The target is a type II toxin-antitoxin system RelE/ParE family toxin from bacteria.

Target sequence: MIYQVKITPFANRASKKFSPEVKKAAKAALKELAKNPYLGKELQAELSGFWSYKFLRYRIIFKADTQKKAVIVWAVGHRRDIYEAFGGHLLSLSSED

Starting nanobody, numbered sequentially along the chain: QVQLQESGGGLVQPGGSLRLSCAASGFTLDDRSMSWVRQAPGEGREWVSGINPFFDSTDYADSVKGRFTIARDNVKNTLYLLMDSLKSDDTAVYYCAKASYGLSLGSLSDIDSWGQGTQVTVSS

Predicted starting complex, target first:
Amino acid sequence: MIYQVKITPFANRASKKFSPEVKKAAKAALKELAKNPYLGKELQAELSGFWSYKFLRYRIIFKADTQKKAVIVWAVGHRRDIYEAFGGHLLSLSSED
Amino acid sequence: QVQLQESGGGLVQPGGSLRLSCAASGFTLDDRSMSWVRQAPGEGREWVSGINPFFDSTDYADSVKGRFTIARDNVKNTLYLLMDSLKSDDTAVYYCAKASYGLSLGSLSDIDSWGQGTQVTVSS
């Protein structure tokens, strides 16, 4: 059973500066997540409900919808920066409501 | 305000070619997946082709593979569908469609904006 992968605009914009090596690894990681989204780790605390998947020194932050058979990628980026960047992004979304 | 305006449709003989254009405003094509969707008389909407800004990926329905080419011009903010080897079965209204994601293929449910459509008629 293969999940459809969807990428948010936030994750899409982050990916544009990836090197060819990182892009290749990201494609492989998404292919694996499409086969089994439970390969990632569930996140805690303020990121509860999101999952993380490691490739190289990068992370994919995502949610899986098993009913719609979709993996929604919310953020992608270097492990050093991604959690702060995504946390800030989430705060900006909630302040706009 | 998002606006999508298609053009380039018309009447063409079988085996002919057309280039459809979709001028987009209110967003940049480099942010969202874009699709061409067609609707023949008396039928439902059929996804034809899509292009994603995420790694510049494209995809096509089996019925049009090898005959149609989707492309975008980020400078003009315009989406194209180059249609070759047209058949009578390709007769339809062709819609330009915008998804809410930067990667989304073949899913009509992810489309959040539609153009008004342009008629393509293939007849001898």

All structures and binding outcomes here are computational estimates, and none has been measured.

## Design 1

For phenylalanine 55 to threonine with tyrosine 101 to leucine, predicted binding deteriorates sharply relative to the start, which remains the working design. Originally, Phe55 in CDR2 rests against the target's Lys23, Ala26 and Lys27, and Tyr101 in CDR3 against its Lys6 and Ile7. The variant cannot be placed reliably, and neither replacement can be blamed alone.

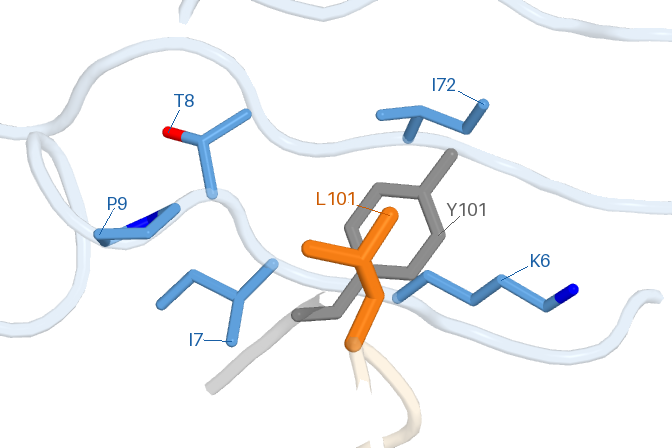
Tyrosine 101 to leucine, with the old side chain gray, the new one orange, and target Lys6, Ile7, Thr8, Pro9 and Ile72 blue. Each close-up shows one of several predicted models, with close polar atoms joined by dashes; the description keeps to bonds found in a majority of the models.

## Design 2

What phenylalanine 54 to asparagine and glycine 102 to asparagine do together is greatly reduce predicted binding. Phe54 contacts the target's Ile7, Ser15 and Leu30, while Gly102 forms a backbone-to-backbone hydrogen bond with that same Ile7. No dependable pose emerges, though a polar amide plausibly suits Phe54's largely hydrophobic site poorly.

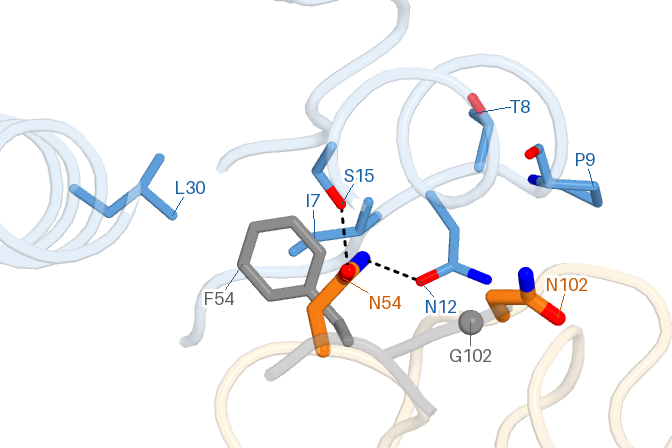
Phenylalanine 54 to asparagine and glycine 102 to asparagine, near target Ile7, Asn12, Ser15 and Leu30.

## Design 3

With phenylalanine 54 to valine, the predicted binding outlook is negative. The new contacts are uncertain, but valine, although hydrophobic, may be too short to span the target's Ile7 and Leu30 as the ring does.

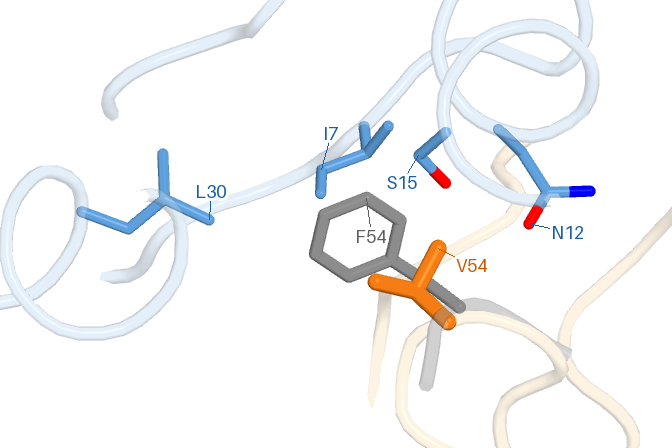
Phenylalanine 54 to valine, beside target Ile7, Asn12, Ser15 and Leu30.

## Design 4

Owing to leucine 103 to threonine, the modelled complex weakens. Leu103 in CDR3 lies over Val5 and Ile7 on a target strand and pairs with the Ile7 backbone. Threonine's placement is unresolved; being smaller and more polar, it probably covers this patch less well.

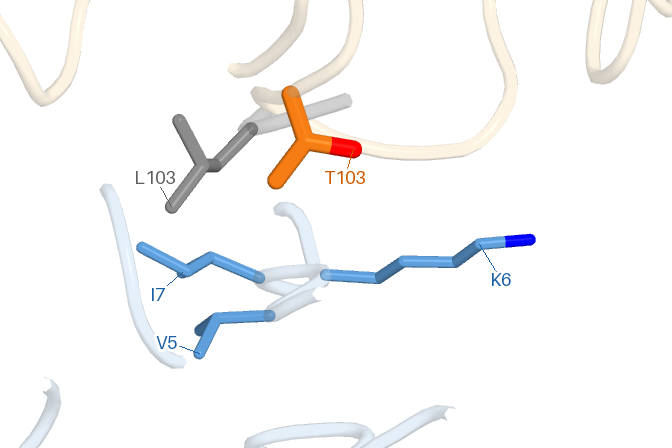
Leucine 103 to threonine, beside target Val5, Lys6 and Ile7.

## Design 5

The serine 100 to arginine variant is predicted to bind more strongly and becomes the working design. Both serine and arginine at this CDR3 position only graze the target's Pro9, so the contacts do not explain the gain.

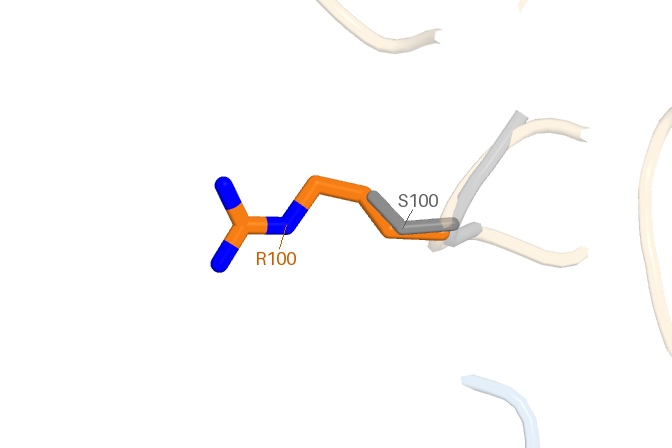
Serine 100 to arginine, with no target residue near enough to draw.

## Design 6

For leucine 103 to serine, computed binding deteriorates sharply relative to the working design. Serine hydrogen-bonds to the backbone of target Val5 and Ile7, and binder Asp31 gains a salt bridge to target Lys16, but the packing against Val5 disappears. Together with the threonine result, this suggests that hydrophobic coverage matters more here than added polar bonds.

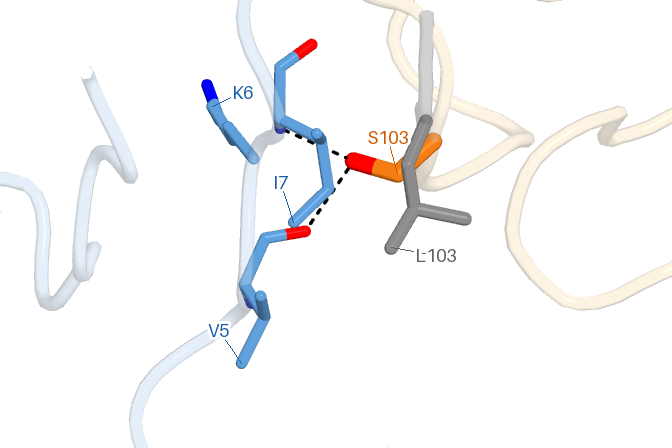
Leucine 103 to serine, beside target Val5, Lys6 and Ile7.

## Design 7

What aspartate 31 to arginine and phenylalanine 55 to lysine do is cut predicted binding severely. In the working design, Asp31 in CDR1 forms a salt bridge with the target's Arg13, and Phe55 meets its Ser15, Lys23 and Lys27. The variant has no trustworthy pose, but both new positive charges would face positive target residues, making repulsion plausible.

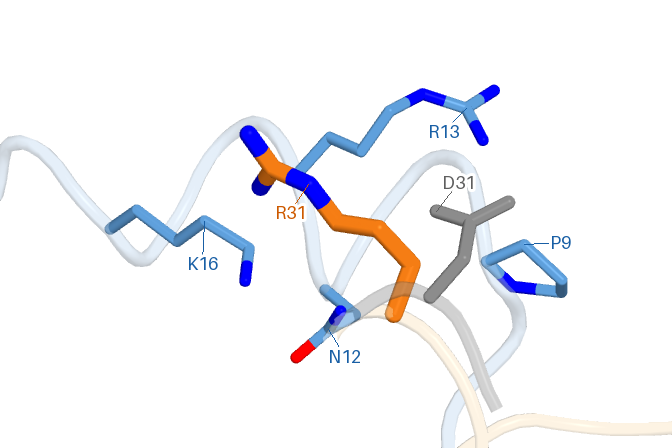
Aspartate 31 to arginine, overlaid on the earlier pose, near target Pro9, Asn12, Arg13 and Lys16.

## Design 8

With phenylalanine 55 to isoleucine, the computed outlook is strongly negative. The ring's contacts with target Ser15, Lys23 and Lys27 give way to an uncertain arrangement. Hydrophobicity alone appears insufficient here, and branching next to the backbone may fit poorly.

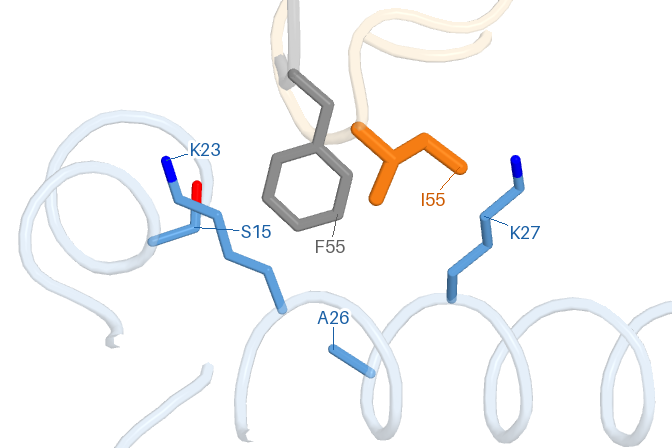
Phenylalanine 55 to isoleucine, beside target Ser15, Lys23, Ala26 and Lys27.

## Design 9

Owing to aspartate 31 to leucine, the predicted complex weakens greatly. Leucine has a similar shape but cannot form the salt bridge to target Arg13. That points to the charge as important, although the variant's own contacts cannot be established.

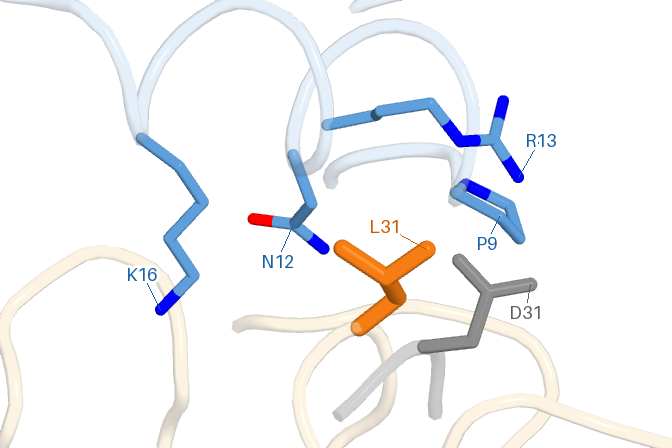
Aspartate 31 to leucine, near target Pro9, Asn12, Arg13 and Lys16.

## Design 10

The phenylalanine 54 to valine variant, now carrying Arg100, is expected to bind far less strongly than the working design. It finds no reliable placement. Arg100 apparently cannot compensate for removing the ring from target Ile7, Ser15 and Leu30.

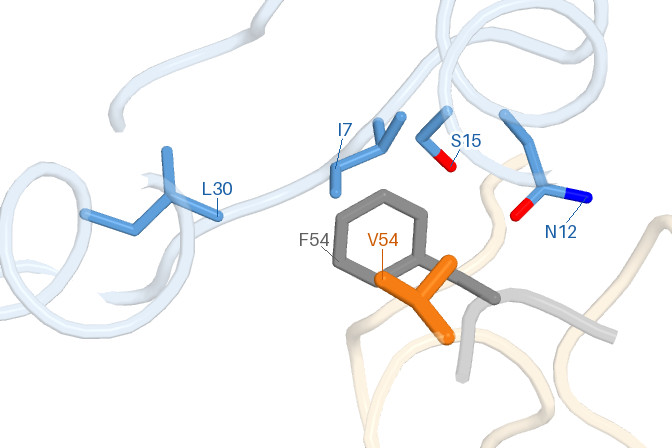
Phenylalanine 54 to valine, with target Ile7, Asn12, Ser15 and Leu30.

## Design 11

For phenylalanine 55 to valine, modelled binding falls far below that of the working design. How valine would meet target Ser15, Lys23 and Lys27 is unclear. Like isoleucine, it branches at the beta carbon and offers the lysines no complementary charge, which may explain their shared outcome.

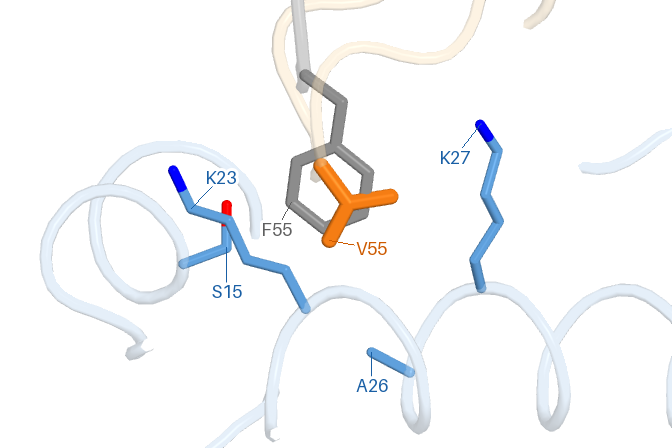
Phenylalanine 55 to valine, beside target Ser15, Lys23, Ala26 and Lys27.

## Design 12

What phenylalanine 54 to isoleucine and phenylalanine 55 to tyrosine do is reduce predicted binding drastically, leaving no credible pose. Losing the ring against target Ile7 and Leu30 could be enough, judging from valine at 54. The effect of tyrosine near the target's lysines cannot be separated out.

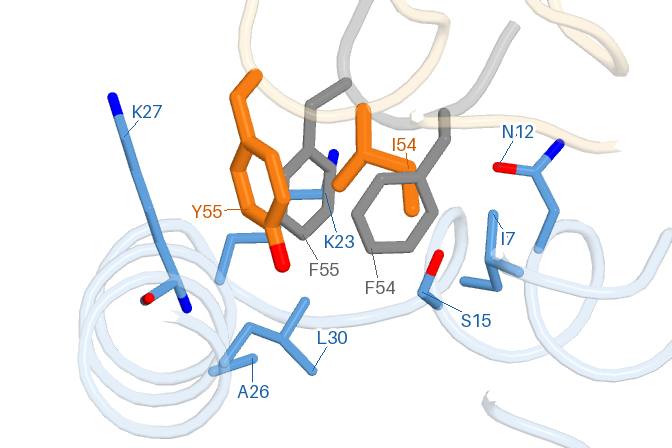
Phenylalanine 54 to isoleucine and phenylalanine 55 to tyrosine, near target Ile7, Ser15, Lys23, Lys27 and Leu30.

## Design 13

With aspartate 110 to leucine, the predicted outlook is strongly negative. Asp110 in CDR3 sits against target Lys6 and forms a salt bridge with it. The new geometry is undetermined, but leaving that lysine without its charge partner is a likely cost.

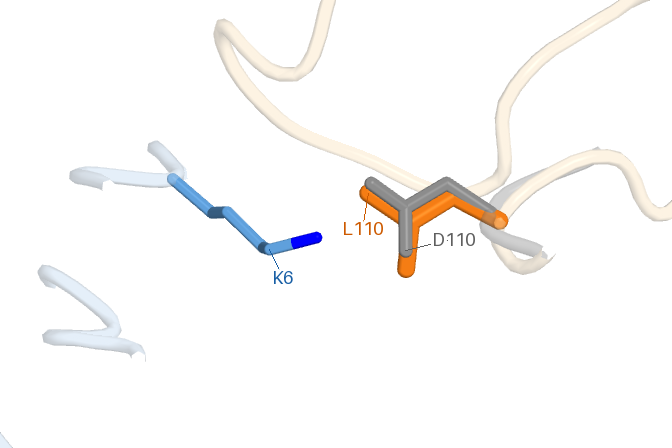
Aspartate 110 to leucine, overlaid on the earlier pose, beside target Lys6.

## Design 14

Owing to phenylalanine 55 to aspartate, the modelled complex strengthens, and Asp55 joins Arg100 in the working design. A salt bridge to target Lys27 takes the place of the ring's packing. Binder Phe54 adds packing and a backbone hydrogen bond with target Lys23, while binder Asp31 takes over from Arg32 against target Pro9. A small acidic residue seems to suit this lysine-rich surface.

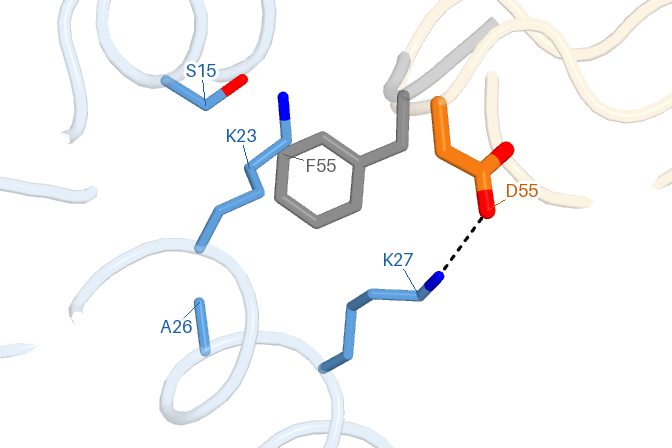
Phenylalanine 55 to aspartate, beside target Ser15, Lys23, Ala26 and Lys27.

## Design 15

The aspartate 30 to glutamate variant is predicted to bind much less strongly. Asp30 in CDR1 makes a backbone hydrogen bond with target Asn12, whereas the longer glutamate lies against target Lys16 in a salt bridge. Binder Arg32 also returns to target Pro9. The Asn12 bond, or the loop geometry behind it, may be worth more than these gains.

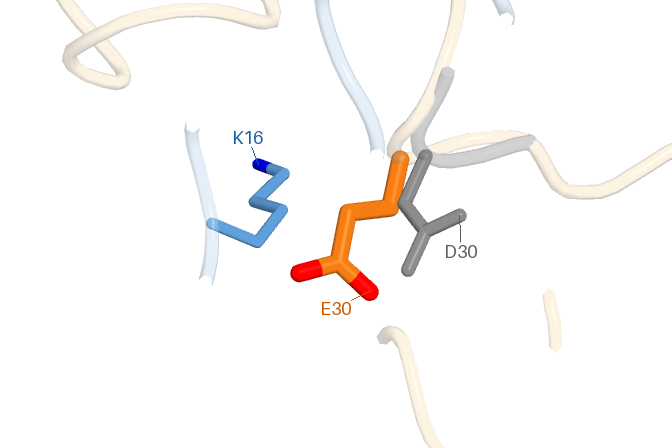
Aspartate 30 to glutamate, beside target Lys16.

## Design 16

For proline 53 to asparagine with glycine 102 to threonine, computed binding deteriorates sharply relative to the working design. Pro53 rests on target Asn12, which asparagine only brushes. Thr102 keeps the backbone pairing with target Ile7 and now contacts Asn12, but binder Asp30 and Phe54 lose their backbone hydrogen bonds to Asn12, and Phe54 leaves target Ser15. Either replacement might disturb this network.

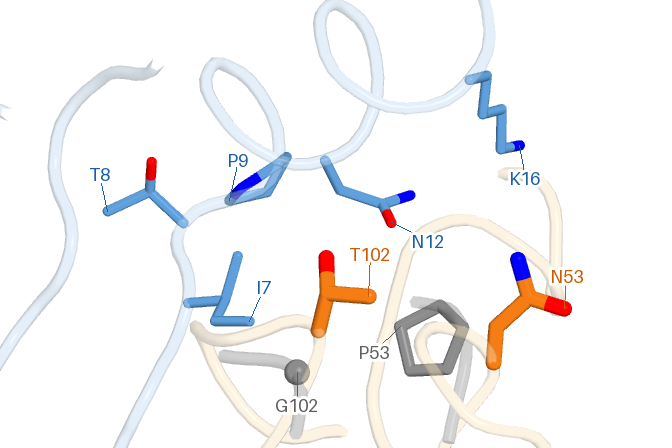
Proline 53 to asparagine and glycine 102 to threonine, near target Ile7, Asn12 and Lys16.

## Design 17

What phenylalanine 54 to valine does, with Asp55 present, is greatly reduce expected binding. By now Phe54 reaches the target's Lys23 and Lys27 as well as its Ile7, Ser15 and Leu30. The variant's position is uncertain, but valine presumably cannot fill so broad a site.

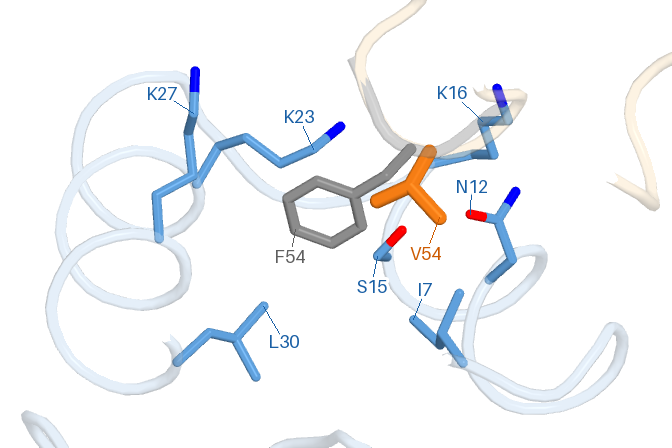
Phenylalanine 54 to valine, overlaid on the earlier pose, among target Ile7, Ser15, Lys23, Lys27 and Leu30.

## Design 18

With phenylalanine 54 to tyrosine and glycine 102 to serine, the predicted outlook is positive, and both are kept. Tyr54 holds a ring against target Ile7 and Leu30, Ser102 preserves the backbone pairing with Ile7, and both contact target Asn12. Binder Leu103 and Leu105 gain backbone hydrogen bonds with target Ile7 and Gln4, respectively, and binder Arg32 replaces Asp31 against target Pro9.

In exchange, position 54 gives up its other contacts, Pro53 comes off target Asn12, and Asp55 loses its salt bridge to target Lys27. Closer pairing along the target strand may outweigh these losses, but neither replacement can be credited alone.

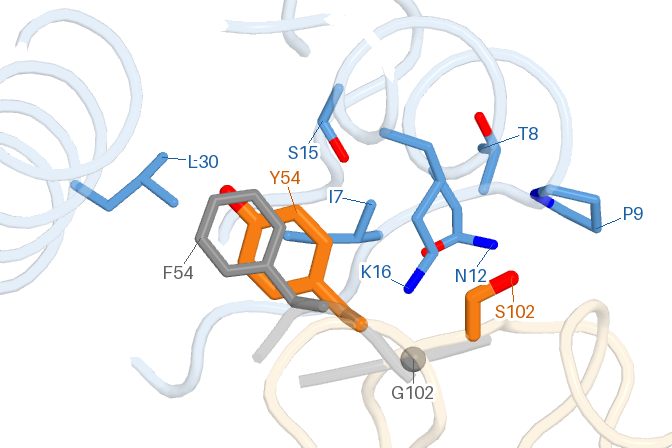
Phenylalanine 54 to tyrosine and glycine 102 to serine, near target Ile7, Asn12, Ser15 and Leu30.

## What the predictions favor

Design 18, carrying Tyr54, Asp55, Arg100 and Ser102, is the best overall, with a confidently modelled interface and far better predicted binding than the start.

Final sequence: QVQLQESGGGLVQPGGSLRLSCAASGFTLDDRSMSWVRQAPGEGREWVSGINPYDDSTDYADSVKGRFTIARDNVKNTLYLLMDSLKSDDTAVYYCAKARYSLSLGSLSDIDSWGQGTQVTVSS

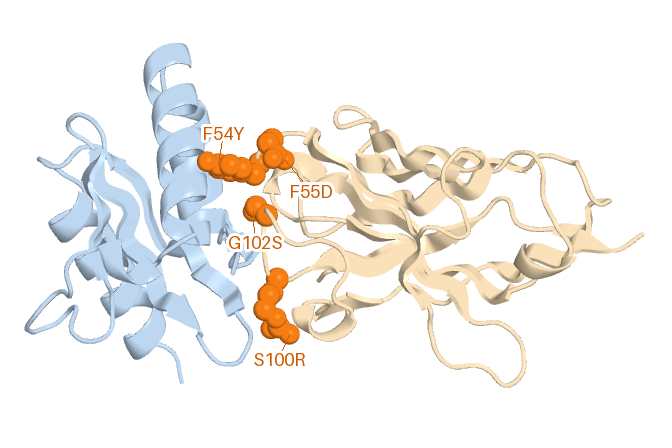
The final complex, with the target pale blue, the binder pale orange and side chains that differ from the start as orange spheres.

The predictions favor an aromatic ring at binder position 54 against target Ile7 and Leu30, and leucine at 103 over target Val5 and Ile7. CDR3 pairs with that strand's backbone, with a small residue at 102 and Tyr101 alongside, though neither position is tested alone. Aspartates at 31 and 110 complement the target's Arg13 and Lys6, and aspartate at 30 keeps the bond to its Asn12. Aspartate is also preferred at 55, although its salt bridge does not persist, and arginine at 100 helps for reasons the contacts do not show.

The predictions disfavor valine at 54, valine or isoleucine at 55, small polar residues at 103, removing the charge at 31 or 110, and lengthening Asp30 to glutamate. An added hydrogen bond or salt bridge is no guarantee of a predicted gain when an existing contact is lost with it.